# Editing a nanobody against a Solanum TF-B3 domain-containing protein

Target, the TF-B3 domain-containing protein: MTTHSAHVQGHQMIKKTVTQFERSTKLLVLPFAIALEYVFRHLMKEMVQLVEKGNILCVQLWDVTDDNNHKNYENTYVVKMEPCEDYAIYCDDLFENCELSYGDEIEIYWDSNTNNFKFKLIN

Starting nanobody, numbered sequentially along the chain: QVQLQESGGGSVQAGGSLKLSCAASGRTFHIRNIGWFRQAPGQDREFVATISDGGKADYADSVKGRFTISRDNAKNTGYLQMNSLKPEDTAVYYCAAIQMNIGDDSYFFMYWGQGTQVTVSS

This is the structural model for those sequences.
Amino acid sequence: MTTHSAHVQGHQMIKKTVTQFERSTKLLVLPFAIALEYVFRHLMKEMVQLVEKGNILCVQLWDVTDDNNHKNYENTYVVKMEPCEDYAIYCDDLFENCELSYGDEIEIYWDSNTNNFKFKLIN
Amino acid sequence: QVQLQESGGGSVQAGGSLKLSCAASGRTFHIRNIGWFRQAPGQDREFVATISDGGKADYADSVKGRFTISRDNAKNTGYLQMNSLKPEDTAVYYCAAIQMNIGDDSYFFMYWGQGTQVTVSS
């Protein structure tokens, strides 16, 4: 698993390379420190508490890779990966629609203005 | 709520074969993925293979062509056939499973077995 983070354009951005595990399970893994710093700090307390207890948090994700064709994924889920302290984003349709593969580079961030994830395939 | 039990580990010489099994027991509804990871001494746990409930298998590059993952959904059991074993395959092999349901009672759990030792001698 390879995850890098950067602060760009006033958003805390997660940069990562898709691993074989992530492709095969359609889970985008967020290491604990990354989830805490780049996602949970920007969420309402109730949302964080829900996912920390092992419940699924349903959110939206917008694929903004193509500036002229943003796509909304209303059934995107944040999950806790027990027994480890890591989390993941599950968005089944994203992998198919983007033809997301092992080794692809992506950027993800939580947009507090719109209360959803933003996703970009970098390639 | 789900327990995973690995079996089939042991010692073999290079070029040999072993078949690992991972039996899931308990409340085994919606086991979406069964997979294998391994950990050699002094190294991080690394992905080996996974198979979906629909039978789609994926492998780490280091084992492609030598390892085959399969599952029997009726028995909630996954298998890893390991052929052409190399000393570099020596590790504790861990079964993992993803249990996921999206609906009125949505949940996600990831389970790990206790591990089984595989030792490949020169």

All structures and effects on binding described here were computed, and none has been tested experimentally.

## Trial 1: Position 110

Against the target, changing methionine 110 to phenylalanine made for a better predicted binder. This CDR3 residue had rested on the target's Phe21, and the ring also reached Met81, probably covering that nonpolar patch more fully. The variant became the incumbent, the best design so far.

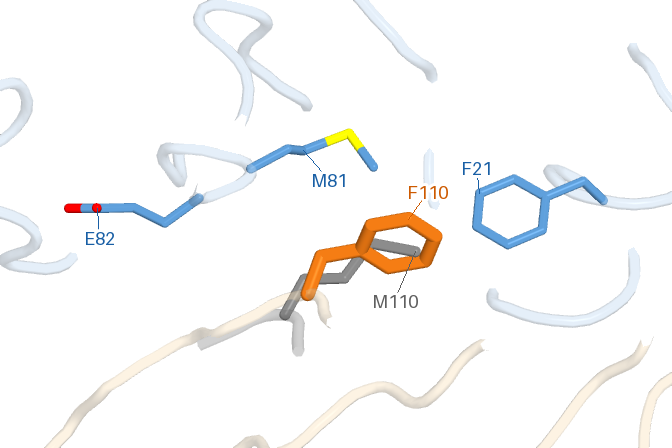
Methionine 110 (gray, old) to phenylalanine (orange, new), with target Phe21, Met81 and Glu82 in blue. Only one of the repeated predictions is pictured each time, with dashes for its possible hydrogen bonds; the text counts only contacts that most of the models share.

## Trial 2: Position 102

Carrying isoleucine 102 to phenylalanine, the binder was predicted to bind much like the incumbent. The CDR3 ring kept contact with the target's Ile56 and Tyr77 and added Tyr90, while binder Asn33 settled against target Thr25. The extra contact brought no evident benefit, and Ile102 stayed.

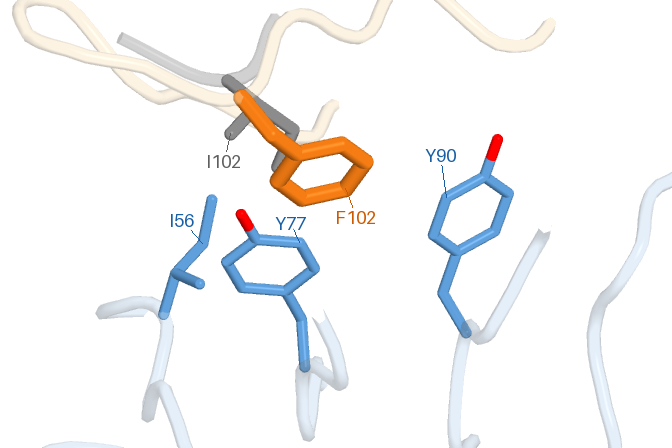
Isoleucine 102 to phenylalanine, with target Ile56, Tyr77 and Tyr90.

## Trial 3: Positions 33 and 110

Incorporating asparagine 33 to serine and phenylalanine 110 to tyrosine reduced predicted affinity. The nanobody docked differently. CDR1 residue 33 went from grazing the target's Ser24 and Thr25 to hydrogen-bonding with its Glu46. Residue 110 left target Phe21 and Met81 for a surface including Met47, Leu57 and Val59. Either edit could have caused the move, and neither was kept.

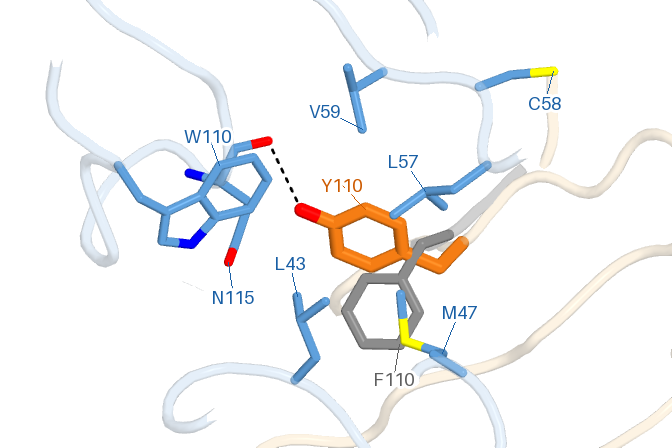
Phenylalanine 110 to tyrosine, with the old binder laid onto the new pose near target Met47, Leu57 and Val59.

## Trial 4: Positions 32 and 102

Changing arginine 32 to tyrosine and isoleucine 102 to leucine made for a far worse predicted binder, with no reliable placement on the target. In CDR1, Arg32 had hydrogen-bonded to the backbone of target Thr25, while Ile102 had lain against target Ile56 and Tyr77. Either interaction may have suffered, and both edits were dropped.

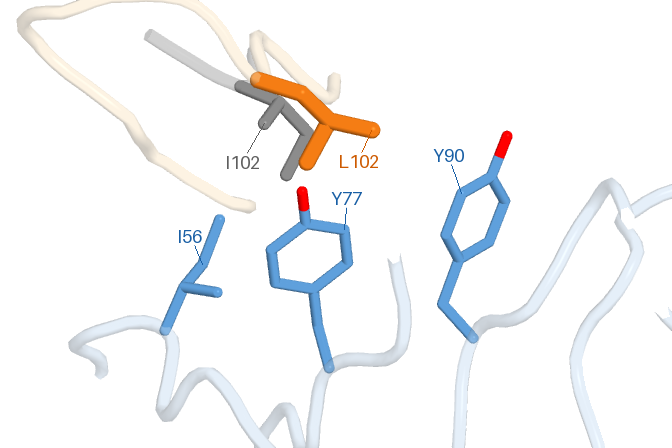
Isoleucine 102 to leucine, with target Ile56, Tyr77 and Tyr90.

## Trial 5: Positions 54 and 102

With glycine 54 to serine and isoleucine 102 to valine, the binder was expected to bind worse than the incumbent. CDR2 residue 54 made no lasting target contact in either form. The shorter Val102 kept target Tyr77 but lost Ile56, a possible cost. Elsewhere, binder Phe47 lost target Phe21, although Arg32 and Met100 gained contacts with the target's Tyr90 and Tyr77, respectively. The pair was discarded.

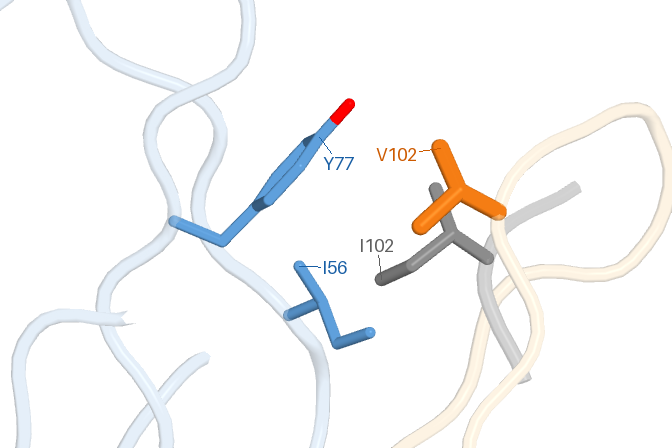
Isoleucine 102 to valine, with target Ile56 and Tyr77.

## Trial 6: Positions 106 and 108

Incorporating serine 106 to lysine and phenylalanine 108 to glutamate sharply reduced predicted affinity and left the docking uncertain. In CDR3, Ser106 had touched target Ile56, and Phe108 had nestled among target Leu27, Val79, Lys80 and Met81. Burying charge on such largely nonpolar surface is usually costly, though the edits' shares could not be separated. Neither was retained.

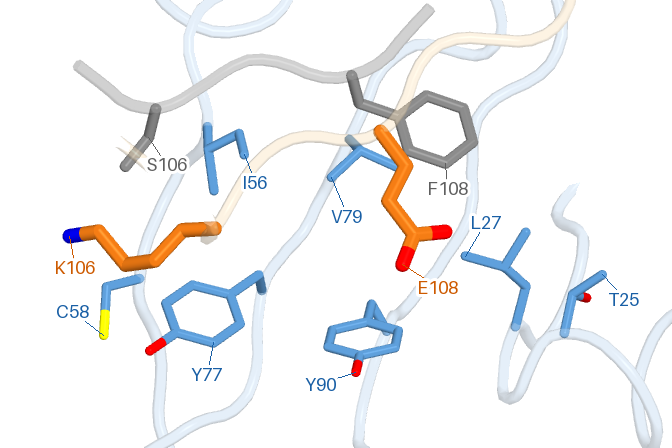
Serine 106 to lysine and phenylalanine 108 to glutamate, laid onto the earlier pose near target Leu27, Ile56 and Val79.

## Trial 7: Positions 33 and 109

Changing asparagine 33 to histidine and phenylalanine 109 to histidine made for a far better predicted binder. Where Asn33 had only brushed the target's Ser24 and Thr25, His33 sat against Thr25, perhaps helped by its broader ring. CDR3 residue 109 had no consistent target contact before or after, but an indirect contribution remained possible. Both edits entered the incumbent.

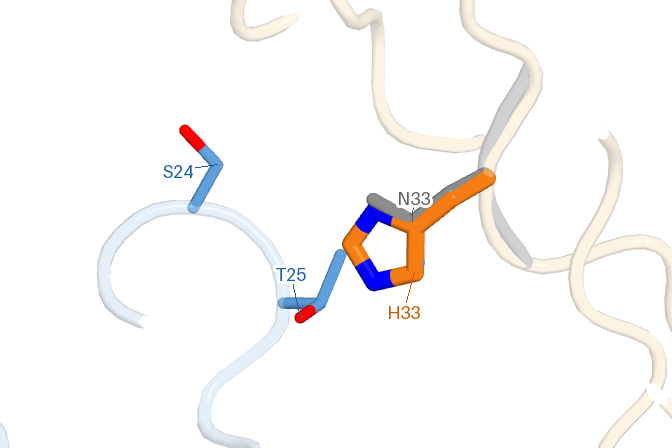
Asparagine 33 to histidine, with target Ser24 and Thr25.

## Trial 8: Positions 101 and 108

Carrying asparagine 101 to valine and phenylalanine 108 to tyrosine, the binder was predicted to bind far worse, and no dependable pose emerged. CDR3 residue Asn101 had only skimmed target Ile56. A hydroxyl at 108 might fit poorly among target Leu27, Val79 and Met81, or valine might have distorted the loop. The incumbent stood.

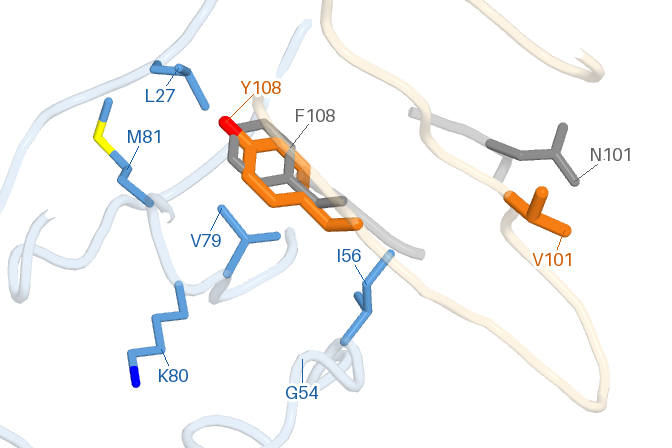
Asparagine 101 to valine and phenylalanine 108 to tyrosine, with target Leu27, Ile56, Val79 and Met81.

## Trial 9: Positions 100 and 101

Incorporating methionine 100 to leucine and asparagine 101 to alanine greatly lowered predicted affinity. CDR3 residue 100 still met target Tyr90, and 101 still grazed target Ile56. Binder Ile98 lost target Phe21, but the contacts hardly explained so large a drop. Both discarded pairs in trials 8 and 9 removed Asn101, hinting that it supported the loop.

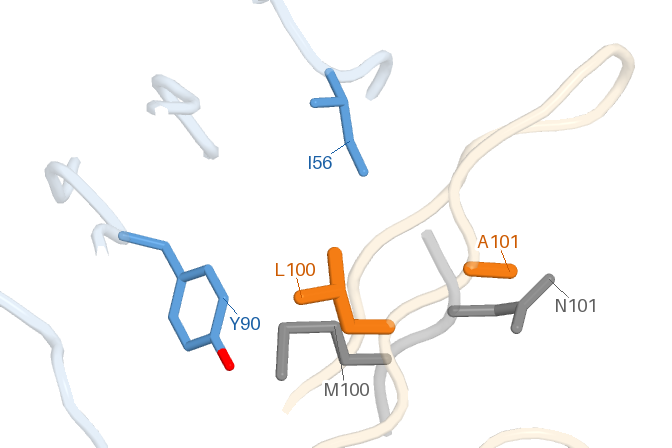
Methionine 100 to leucine and asparagine 101 to alanine, with target Ile56 and Tyr90.

## Trial 10: Position 110

Reverting phenylalanine 110 to methionine made for a far worse predicted binder. The side chain kept target Phe21 but gave up Met81. This mirrored trial 1 and supported the value of a ring spanning both, so Phe110 stayed.

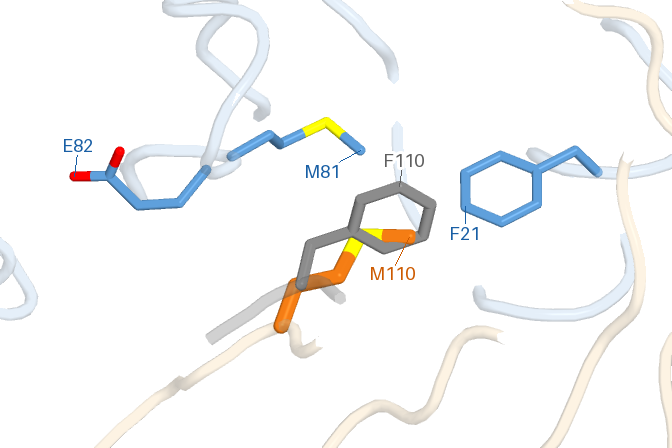
Phenylalanine 110 to methionine, with target Phe21, Met81 and Glu82.

## Trial 11: Position 106

With serine 106 to leucine, the binder was expected to bind worse than the incumbent. Leucine pressed against target Ile56, which serine had only brushed here. More nonpolar contact did not help, perhaps because the bulk hindered the loop's approach. Serine was retained.

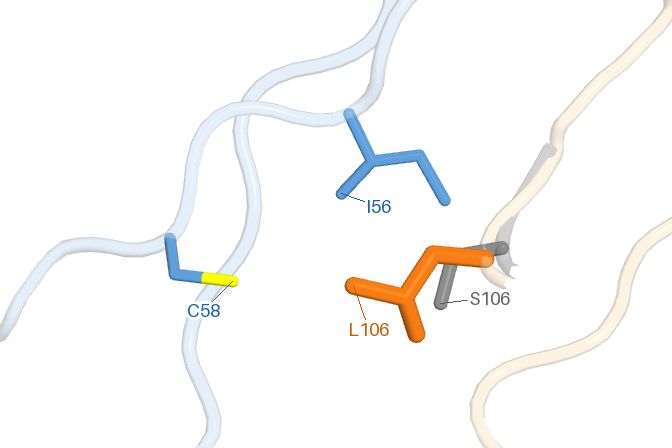
Serine 106 to leucine, with target Ile56 and Cys58.

## Trial 12: Positions 106 and 110

Incorporating serine 106 to leucine and phenylalanine 110 to leucine cut predicted affinity sharply. Leu106 again met target Ile56, while Leu110 lost target Phe21 and merely skimmed Met81, Glu82 and Pro83. The drop exceeded that for Leu106 alone, suggesting that leucine could not replace the ring. Neither edit was kept.

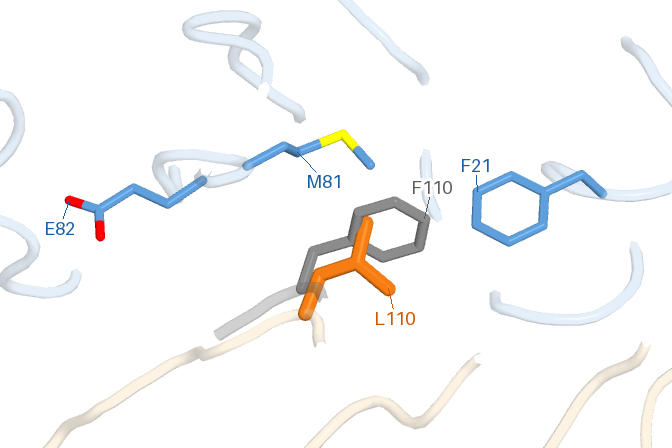
Phenylalanine 110 to leucine, with target Phe21, Met81 and Glu82.

## Trial 13: Positions 58 and 110

Changing aspartate 58 to lysine and phenylalanine 110 to valine made for a far worse predicted binder that lacked a credible pose. In CDR2, Asp58 had hydrogen-bonded to target Ser24, and lysine cannot accept such a bond. Valine was probably also too short to span target Phe21 and Met81. Either loss might have sufficed, and the incumbent remained.

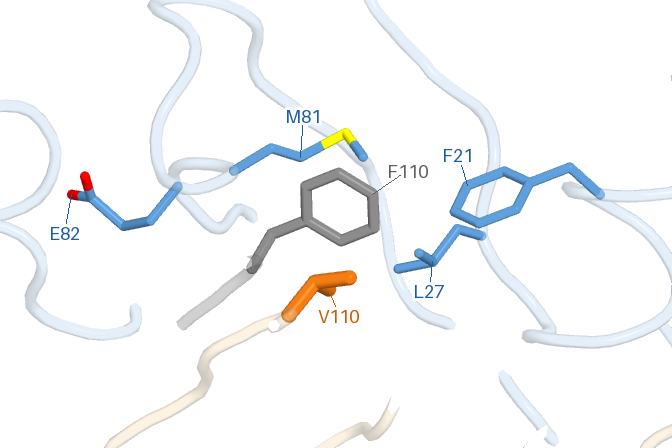
Phenylalanine 110 to valine, with target Phe21, Leu27, Met81 and Glu82.

## Trial 14: Position 107

Carrying tyrosine 107 to aspartate, the binder was predicted to bind far worse. This CDR3 residue went from lightly touching target Ile56 to lightly touching Gly54 and Ile56, which did not explain the loss. The ring may have braced the loop, or the charge may have been unwelcome. Tyr107 stayed.

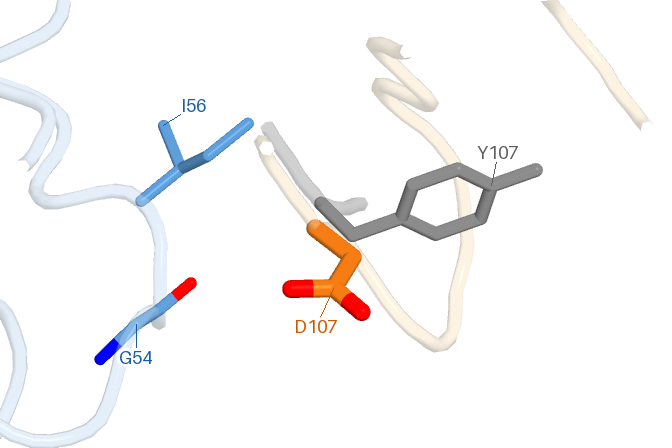
Tyrosine 107 to aspartate, with target Gly54 and Ile56.

## Trial 15: Positions 29 and 59

Incorporating phenylalanine 29 to glutamate and tyrosine 59 to glutamate boosted predicted affinity. CDR1 residue 29 had no persistent target contact in either form, and CDR2 residue 59 kept its backbone hydrogen bond to target Gln20. The contacts offered no explanation, and neither edit could be credited alone. Both joined the incumbent.

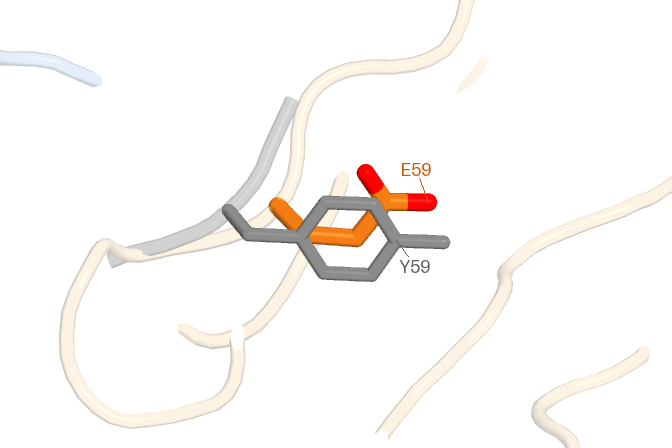
Tyrosine 59 to glutamate, with no target residue near enough to draw.

## Trial 16: Positions 100 and 110

Changing methionine 100 to phenylalanine and phenylalanine 110 to methionine made for a worse predicted binder. Residue 100 stayed on target Tyr90, whereas 110 kept target Phe21 but lost Met81 and Cys84. Methionine's earlier showing made 110 the likelier cause, leaving Phe100's effect unresolved. Both edits were dropped.

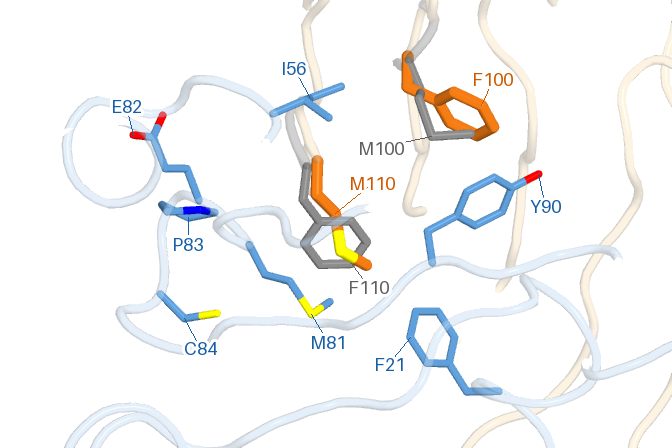
Methionine 100 to phenylalanine and phenylalanine 110 to methionine, with target Phe21, Met81, Cys84 and Tyr90.

## Trial 17: Position 59

With glutamate 59 to leucine, the binder was expected to bind worse than the incumbent. The backbone bond to target Gln20 survived. Binder Thr50 gained target Ser24, while framework Trp112 lost target Pro83, suggesting a small shift in seating. Glu59 stayed, though its advantage appeared indirect.

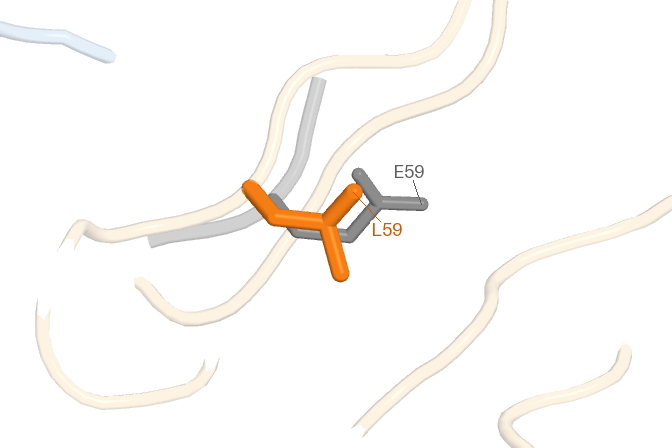
Glutamate 59 to leucine, with no target residue within drawing range.

## Trial 18: Position 106

Incorporating serine 106 to glycine raised predicted affinity. Serine had rested on target Ile56, whereas glycine's backbone hydrogen-bonded to target Asn55 and to the backbone of Ile56. Binder Phe108 lost its packing against Ile56 but gained a bond between its backbone and that of target Gly54. Glycine's small size and flexibility probably let the two loops pair, consistent with leucine's poorer showing. The edit was kept.

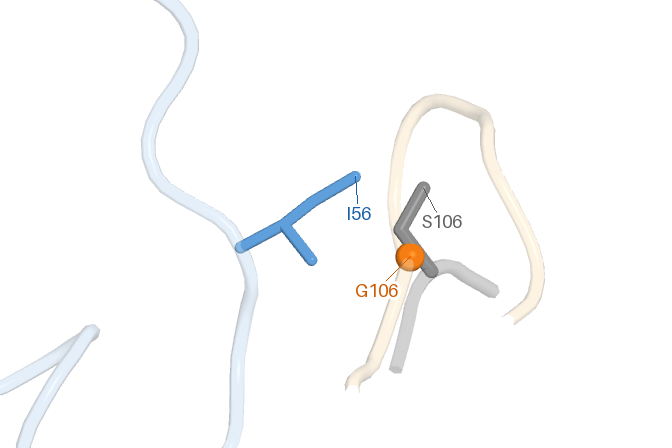
Serine 106 to glycine, with target Ile56.

## What the target wants from a binder

The best design overall came from trial 18 and was predicted to bind far better than the start. It carried Glu29, His33, Glu59, Gly106, His109 and Phe110.

Final nanobody: QVQLQESGGGSVQAGGSLKLSCAASGRTEHIRHIGWFRQAPGQDREFVATISDGGKADEADSVKGRFTISRDNAKNTGYLQMNSLKPEDTAVYYCAAIQMNIGDDGYFHFYWGQGTQVTVSS

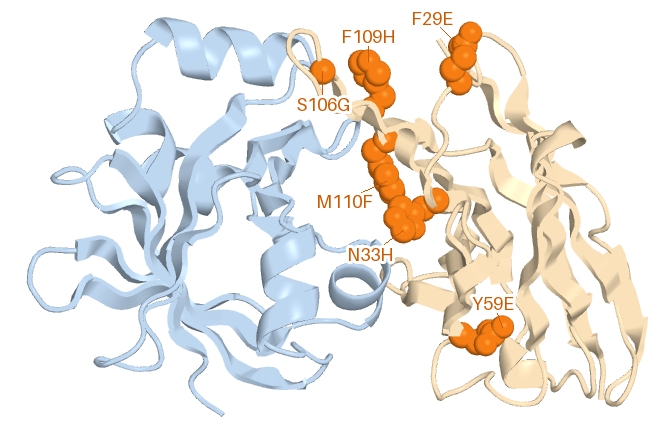
The final complex, with the target pale blue, the binder pale orange and side chains that differ from the start as orange spheres.

The predictions favored a nonpolar core built on two CDR3 phenylalanines: Phe110 across the target's Phe21 and Met81, and Phe108 against its Leu27, Val79, Lys80 and Met81. Beside them, they favored glycine at 106, allowing backbone bonds to the target's Gly54–Ile56 loop. Binder Met100 covered target Tyr90, and Ile102 covered target Ile56 and Tyr77, where phenylalanine did about as well. Framework Phe37, Phe47 and Trp112, never varied, added aromatic contact with target Phe21 and Pro83.

Around the target's helix, the favored design set His33 and Ile98 against Thr25, a hydrogen-bonding Asp58 against Ser24, and the backbone of Glu59 against Gln20. Binder Asp61 also hydrogen-bonded to target Tyr102. Glu29 and His109 arrived only in pairs, so their own value remained unknown.

The predictions argued against smaller aliphatic side chains at 110, bulk at 106, aspartate at 107 and leucine at 59. Less certainly, because these came with other edits, they discouraged a hydroxyl at 108 or 110, charge at 108, and replacing Arg32, Asp58 or Asn101.